The target was an ArsR-type helix-turn-helix domain protein from Pseudomonadota: MLESDVQPLSAGQVEDVAEVFRLLGEPNRLRIVLACLDGAHEVGEIVERLGLSQSLTSHHLRLLRTARILRAERRGRHVAYALDDDHVRDVVANMVAHLTEAHDHHGHSHPPHDGDLDQSEGAER

The starting binder was a nanobody: QVQLQESGGGLVQAGGSLRLSCAASGSSDIVVLRGWYRQAPGKQRELLASIVSPDYTKYADSVKDRFTISRDNAKNTVYLQINSLKPEDTAVYYCNSVKLLREGPLVVYWGQGTQVTVSS

Structure prediction before any mutation:
């Protein structure tokens, strides 16, 4: 099966793609999507892990669900949210990996040397 | 404090295999992505494989037929199985973890690296 199958897009389809990127361009919505990359998570879990208010989180989840970036899954009495579209997951995960490569190869203040790896431990910004 | 510790490297004959491990210290932060890289002397560090979930892995074309990334969430450990090793695979192998901090940005953590040396 083809791993990517790019077809020509109509003007309406271009607007739909642009809307996905507009929604992902808001930092709190992006953080919610990042939190859901690995699977489904309940609202309370997302709220706790991201430090957002419940009302703000619920608002963003509604926007993301309506745009079909996330889907809601019923888990007994609770609702969990997961990525609805593997292509959106692919784009976001690839961008995260790419930004990690850019910091490691170019532009960071002190690139690691071969024998001097201890100074590169921990987070890079 | 060290958040990632690689192990499993060593000296191996060409055609052999190794299983590299990357154990992470416990944390409640969201782990967005984990990866394996290598760096040979005088060369740029290159991405070999990354994993988001058991169903979402990616590989560099150069290694996709020989290397396999996997994880064990109970042990908080990511593995890289490296098979059919060649002298060209000689390098220091690093793991990383991209985390989304509670109120902060995305942060990348790197291990110390483990040496893999492939002799003919």
């Amino acid at each position: 099966m083809l791993e990517s199958d790019v077809q020509p897009l109509s003007a309406g389809q271009v607007e739909d793609v642009a809307e996905v990127f507009r929604l992902l361009g808001e930092p709190n919505r992006l953080r919610i999507v990042l939190a859901c990359l690995d699977g489904a998570h309940e609202v309370g879990e997302i709220v706790e892990r991201l430090g957002l208010s419940q009302s703000l989180t619920s608002h963003h989840l509604r926007l993301l669900r309506t745009a079909r970036i996330l889907r809601a899954e019923r888990r007994g009495r609770h609702v969990a949210y997961a990525l609805d579209d593997d292509h959106v997951r692919d784009v976001v995960a690839n961008m995260v990996a790419h930004l990690t490569e850019a910091h490691d190869h170019h532009g960071h203040s002190h690139p690691p040397h071969d024998g001097d790896l201890d100074q590169s431990e921990g987070a890079e910004r | 404090q060290v958040q990632l510790q690689e192990s499993g490297g060593g000296l191996v004959q060409a055609g052999g295999s190794l299983r590299l491990s990357c154990a992470a210290s416990g944390s409640s932060d969201i782990v967005v992505l984990r990866g394996w890289y290598r760096q040979a002397p005088g060369k740029q560090r290159e991405l070999l494989a990354s994993i988001v979930s058991p169903d979402y892995t990616k590989y560099a074309d150069s290694v996709k037929d020989r290397f396999t990334i996997s994880r064990d969430n109970a042990k908080n450990t990511v593995y890289l199985q490296i098979n059919s090793l060649k002298p060209e695979d000689t390098a220091v192998y690093y793991c990383n973890s991209v985390k989304l901090l509670r109120e902060g940005p995305l942060v990348v953590y790197w291990g110390q690296g483990t040496q893999v040396t492939v002799s003919s």

The site was mostly helical, with a hydrophobic patch at target Leu34 and Val96 and charged residues such as Arg31, Arg89 and Asp90 around it. The nanobody covered the patch with Val32 from its first binding loop, CDR1, and Val98, Leu100 and Leu106 from CDR3. Its CDR2 residues Tyr56 and Lys58 met target Asp90. Numbering runs sequentially along each chain, without an antibody scheme.

All structures, and every verdict on whether binding went up, down or nowhere, were computed rather than measured. Each design was made by changing the best nanobody so far, called the working design.

Leu106→Phe, in CDR3, was predicted to bind far worse than the starting nanobody. The leucine had rested against target Leu34 and Val96, and with phenylalanine the nanobody could not be placed reliably. Both side chains are hydrophobic, so the likely problem was shape: a broad, rigid ring may not fit where a branched chain did.

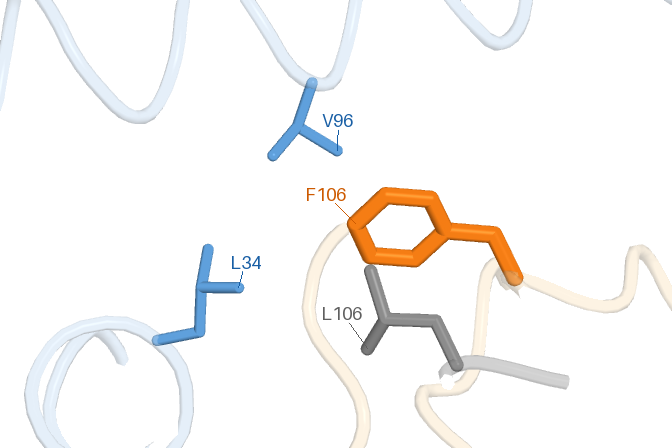
Leu106→Phe is shown near target Leu34 and Val96, with the old side chain gray, the new one orange and target residues blue. Here and below, any dashes link polar atoms that lie close in one sampled model; the text goes by what most predictions agree on, which may be fewer bonds.

With Val32→Ser/Leu33→Phe/Leu100→Tyr, spanning CDR1 and CDR3, predicted affinity fell sharply. Val32 had covered target Leu34 and Val96, Leu100 had lain against target Arg31, Leu34 and Leu50, and Leu33 had only grazed the surface. No dependable complex emerged. A polar serine and bulkier rings could each have disturbed the hydrophobic fit, but this design could not separate their effects.

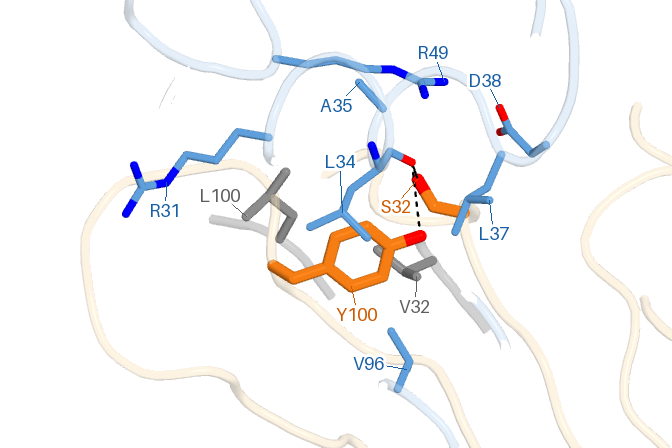
Leu100→Tyr and Val32→Ser appear with target residues including Arg31, Leu34 and Val96.

The CDR3 changes Glu103→Pro/Pro105→Leu/Leu106→Pro/Val108→Gln were predicted to destabilize the complex severely. Glu103 and Pro105 had made little or no contact, whereas Leu106 had sat on the hydrophobic patch and Val108 against target Thr100. The new binding geometry was uncertain. Because proline restricts the backbone, rearranging prolines may have reshaped the loop, on top of the loss of nonpolar side chains facing the target.

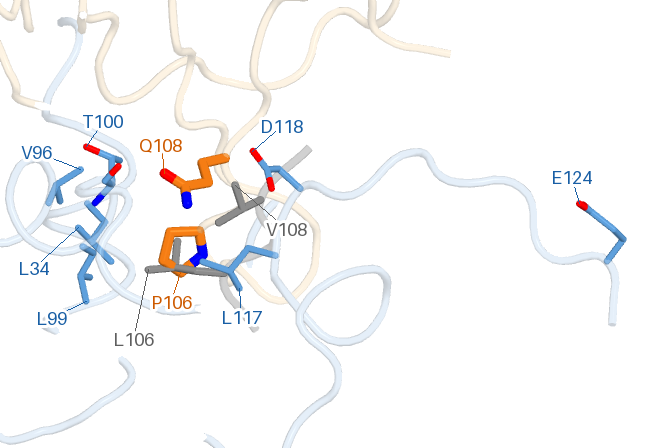
Val108→Gln and Leu106→Pro are drawn with target residues including Leu34, Val96 and Thr100.

Predicted binding was greatly reduced by Ile30→Arg/Tyr56→Val/Asn96→Lys/Leu100→Ser, which altered all three loops. Ile30 had nestled against target Ala35, Arg49 and Leu50, Tyr56 had hydrogen-bonded to target Asp90, and Asn96 had brushed target Thr100. With no trustworthy structure for the variant, the cause stayed open. Placing a positive charge near target Arg49 and shrinking the binder's Leu100 to serine were both plausible costs.

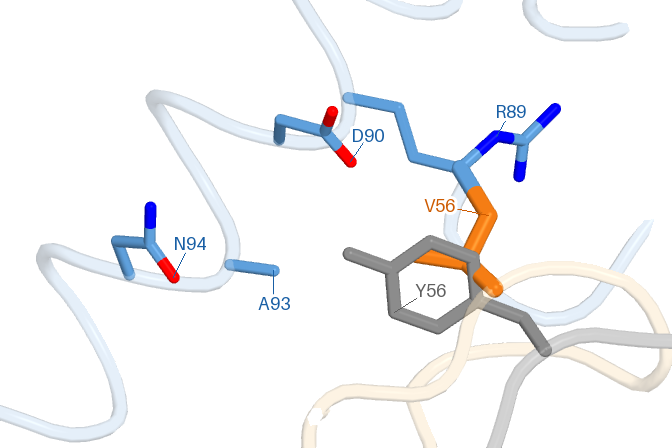
Tyr56→Val is shown beside target Arg89, Asp90, Ala93 and Asn94.

Val32→Ser on its own was predicted to bind far worse. Without the valine that had touched target Leu34 and Val96, the nanobody had no convincing position on the target. Serine is smaller, and its hydroxyl is costly to bury without a partner, which suggests that this CDR1 position needed a nonpolar group. The change was damaging enough to explain the earlier triple design, though that did not clear its companions.

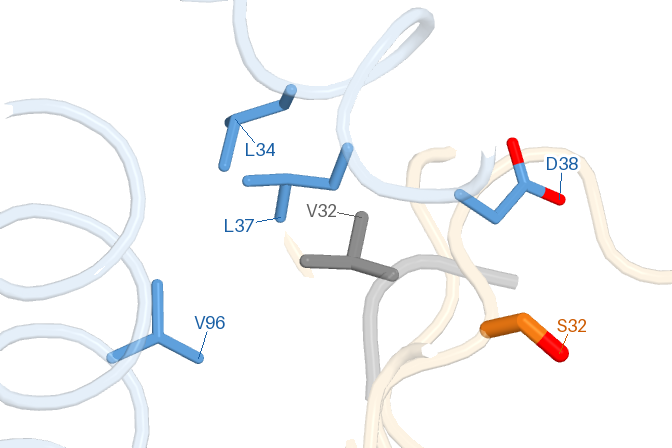
Val32→Ser appears with target Leu34, Leu37, Asp38 and Val96.

Tyr56→His, in CDR2, left predicted binding essentially unchanged. Tyrosine had spread over target Arg89, Asp90 and Ala93, with a hydrogen bond to Asp90. Histidine instead leaned on Arg89 and hydrogen-bonded to it, while a shift in the pose brought binder Arg102 against target Arg49. The smaller ring seemed to trade one set of contacts for a comparable one, and it was not kept.

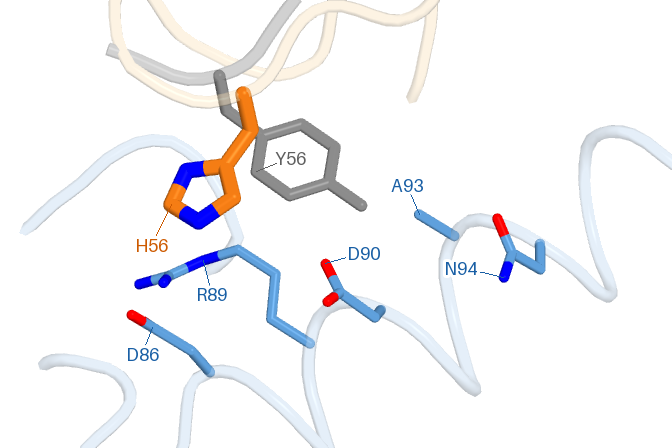
Tyr56→His is drawn among target Asp86, Arg89, Asp90, Ala93 and Asn94.

Predicted affinity fell with Lys58→Asn/Val98→Ile/Glu103→Ser/Val108→Thr. In CDR2, the salt bridge from Lys58 to target Asp90 gave way to a faint contact between Asn58 and target Asn94. In CDR3, Ile98 stayed on target Val96, but Thr108 only skimmed target Thr100, and Ser103 lost a marginal contact with target Arg31. The unreplaced salt bridge was a reasonable suspect, although it was not tested alone.

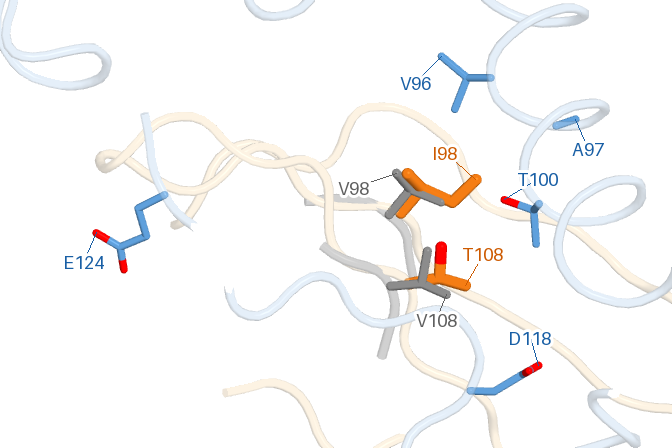
Val98→Ile and Val108→Thr are shown with target residues including Val96, Ala97 and Thr100.

Ser28→Ile/Val98→Ile/Val107→Glu was predicted to destabilize the complex. Ile28 in CDR1 just reached target Arg49, and the longer Ile98 touched target Thr100 as well as Val96. Position 107 in CDR3 had no stable contact before or after. However, the pose moved, and binder Arg102 lost its hydrogen bond to the backbone of target Glu48, so a local gain may have been outweighed by a loss elsewhere.

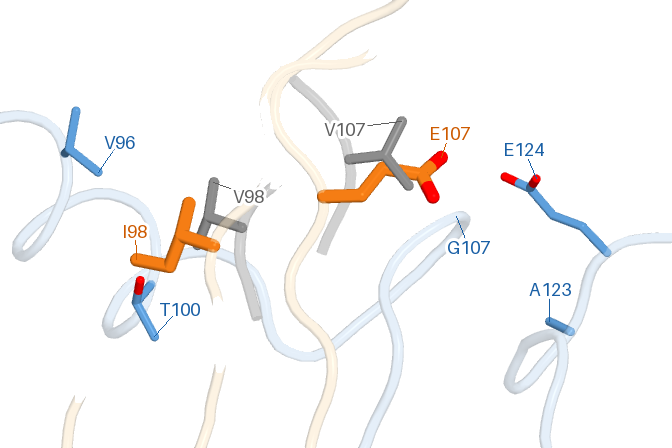
Val98→Ile and Val107→Glu appear with target residues including Val96, Thr100 and Glu124.

Glu103→Asp, in CDR3, made no appreciable difference to predicted binding. The shorter acid exchanged a glancing contact with target Arg31 for equally light ones with target Leu50 and Gly51, and a backbone hydrogen bond between binder Leu101 and target Arg31 disappeared. Keeping the same charge at a peripheral position probably made the change tolerable. The starting nanobody remained the working design.

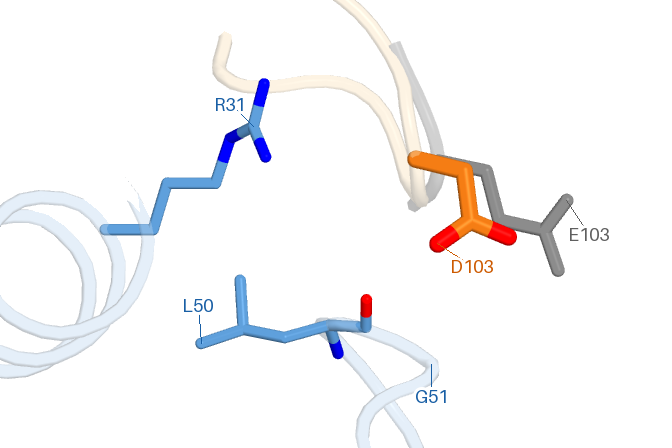
Glu103→Asp is shown near target Arg31, Leu50 and Gly51.

With Tyr56→His/Lys58→Gln/Val98→Ile/Val108→Thr, predicted affinity rose, and this became the working design. His56 hydrogen-bonded to target Asp86 and Arg89. Gln58 gave up the salt bridge but bonded to the backbone of target Asp90 and lay against Asn94. Ile98 spanned target Val96 and Thr100, and Thr108 also met Thr100. As the pose shifted, binder Leu33 settled on target Ala93, and framework residues Tyr37 and Leu47 engaged target Ala97. Meanwhile, binder Val32 slipped off target Val96, and binder Leu100 off target Leu34.

No single change could claim the gain. His56 alone had been neutral, and Ile98 and Thr108 had appeared in the poorer design carrying Asn58. Glutamine's extra reach over asparagine may have mattered, but the evidence supported only the combination.

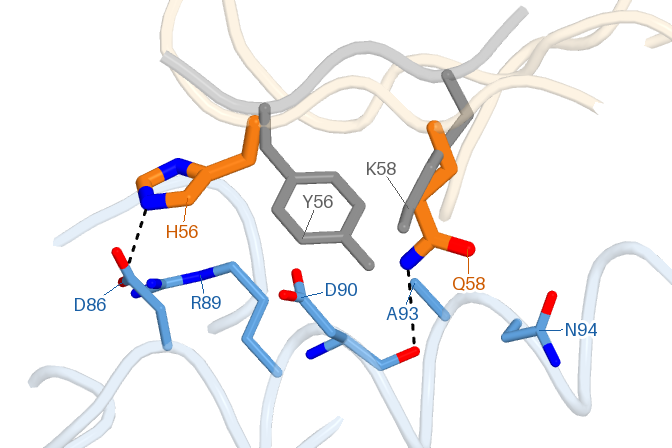
Tyr56→His and Lys58→Gln are drawn with target Asp86, Arg89, Asp90, Ala93 and Asn94.

Pro54→Glu/Lys99→Tyr/Pro105→Asp, in CDR2 and CDR3, was predicted to bind better and was carried forward. None of these positions held a steady contact with the target before or after. Binder Gln58 gained a hydrogen bond to target Asn94, while binder Leu33 drew away from target Ala93 and Val96, and binder Tyr37 lost its bond to target Ala97. These contacts did not explain the improvement. Removing prolines may have relaxed the loops, or a more negative binder may have suited the site's arginines.

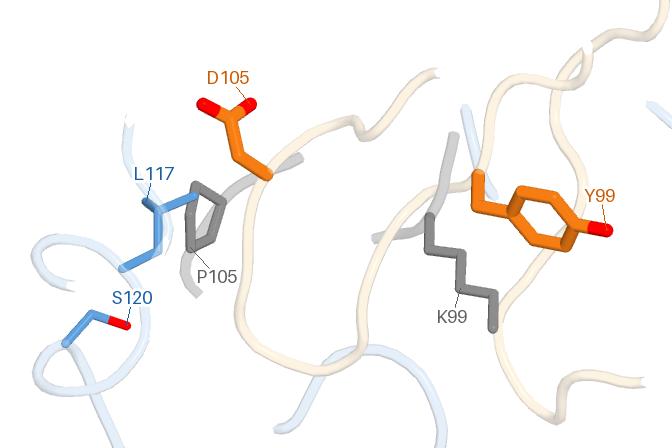
Pro105→Asp and Lys99→Tyr appear with target Leu117 and Ser120.

Leu33→Met/Ile98→Leu/Asp105→Val brought a steep fall in predicted affinity. In CDR1, methionine extended the leucine's contact with target Ala97 to Ala93 and Val96. In CDR3, however, Leu98 scarcely reached target Val96 and no longer lay against Thr100, while Val105 stayed out of contact. The shifted pose added some contacts elsewhere but separated binder Ser53 from target Asp38 and binder Thr108 from target Thr100. Isoleucine and valine branch closer to the backbone than leucine, and position 98 may have depended on that shape.

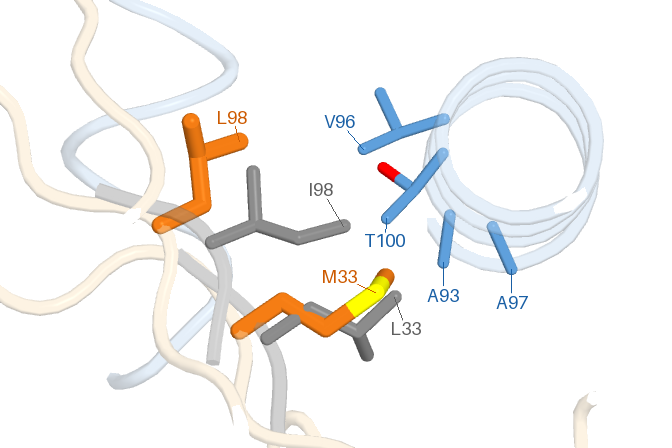
Leu33→Met and Ile98→Leu are shown against target Ala93, Val96, Ala97 and Thr100.

For Leu33→Met/Arg102→Gln/Val107→Glu, predicted binding was reduced. Met33 again spread across target Ala93, Val96 and Ala97. In CDR3, Gln102 preserved the arginine's hydrogen bond to the backbone of target Glu48, and Glu107 made no lasting contact. The contacts offered no clear cause, although losing a positive charge near target Glu48 may have hurt. Met33 and Glu107 had each appeared in another poorer design, so neither could be excluded.

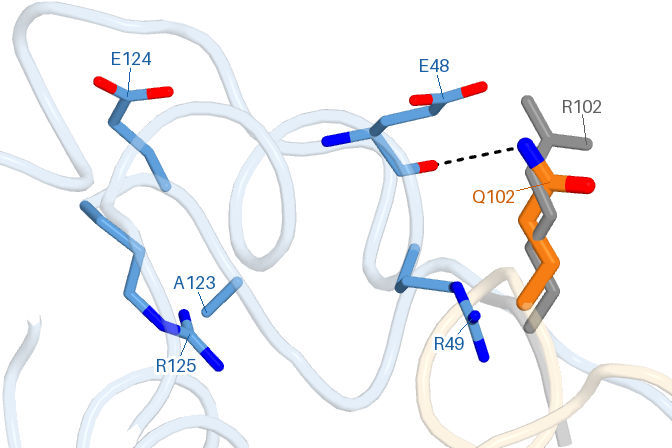
Arg102→Gln is drawn with target residues including Glu48 and Arg49.

The single CDR1 change Leu33→Val was predicted to bind worse. Leucine had rested on target Ala97, whereas valine met Ala93 in a shifted pose. Alanines project very little from a helix, so the binder may have needed leucine's length to fill the space above them. The working design kept Leu33.

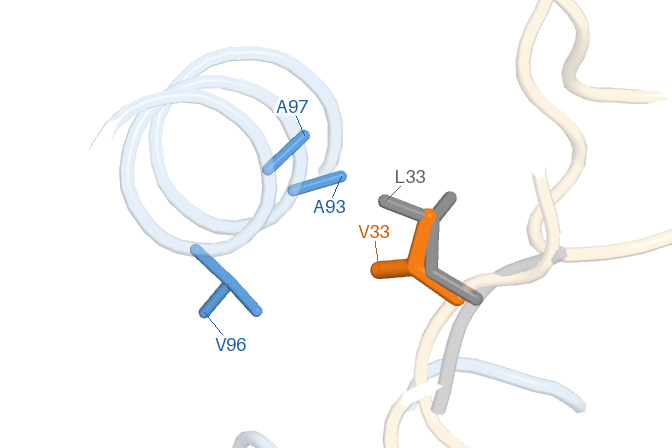
Leu33→Val appears beside target Ala93, Val96 and Ala97.

Val31→Leu, in CDR1, was predicted to stabilize the complex and joined the working design. Neither side chain touched the target consistently, so the effect was probably indirect, perhaps through the way the loop was supported. In the adjusted pose, binder Leu33 regained target Ala93 and Val96, and framework Tyr37 recovered its hydrogen bond to the backbone of target Ala97. Binder Gln58 lost its bond to target Asn94.

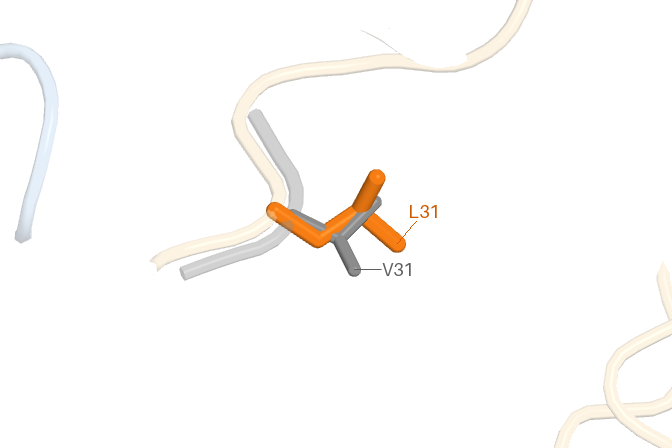
Val31→Leu is shown with no target residue close enough to be drawn.

Predicted affinity dropped sharply with His56→Glu/Gln58→Tyr/Leu100→Tyr/Leu106→Val. The CDR2 pair had hydrogen-bonded to target Arg89 and the backbone of Asp90, while the CDR3 leucines had covered target Arg31, Leu34, Leu50 and Val96. The variant could not be positioned with any certainty. Altering the polar and hydrophobic contacts together probably left too little of the original fit, and no one change could be blamed.

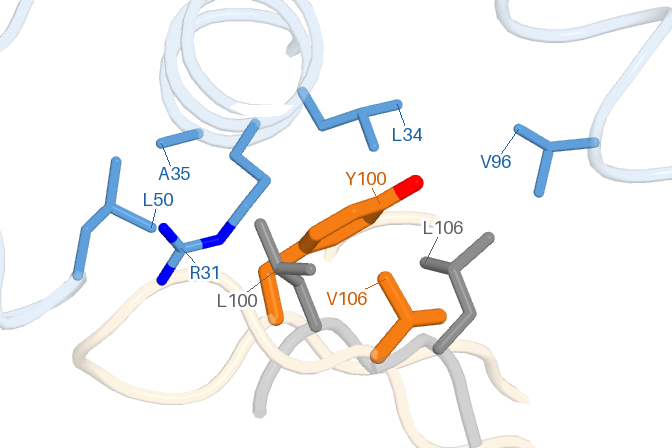
Leu100→Tyr and Leu106→Val are laid onto the working design's pose, with target Arg31, Leu34, Ala35, Leu50 and Val96.

The best design overall carried Val31→Leu/Pro54→Glu/Tyr56→His/Lys58→Gln/Val98→Ile/Lys99→Tyr/Pro105→Asp/Val108→Thr. It was predicted to bind far better than the starting nanobody, and its interface was modelled with confidence.

Its sequence was: QVQLQESGGGLVQAGGSLRLSCAASGSSDILVLRGWYRQAPGKQRELLASIVSEDHTQYADSVKDRFTISRDNAKNTVYLQINSLKPEDTAVYYCNSIYLLREGDLVTYWGQGTQVTVSS

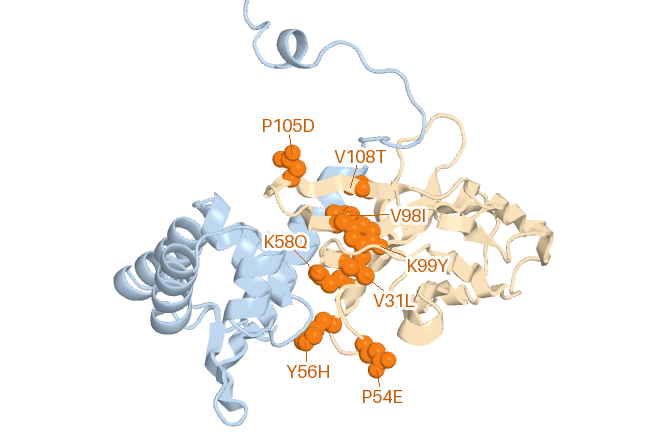
The whole final complex is shown with the target pale blue, the binder pale orange and side chains that differ from the start as orange spheres.

Against this target, the predictions favored a binder with aliphatic side chains over the hydrophobic surface: Ile30 at target Ala35 and Leu50, Val32 and Leu100 at target Leu34, and Leu33, Ile98 and Leu106 around target Val96. At the polar edges they favored hydrogen-bonding groups, with His56 and Gln58 facing target Arg89 and Asp90, and Arg102 reaching the backbone of target Glu48. The binder's small Thr108 sat against target Thr100. Its framework also took part, with Tyr37, Leu47 and Trp110 along the target helix from Ala97 to Glu101, and Arg45 in a salt bridge with target Asp104.

The clearest things to avoid, each predicted to weaken binding on its own, were a polar serine at binder position 32, a bulky phenylalanine at 106 and a shorter valine at 33. Replacing Leu100 or putting leucine at 98 also looked risky, though only in combination with other changes. The predictions favored preserving the close hydrophobic fit while adjusting the polar contacts and the loop residues just outside the interface, such as Leu31.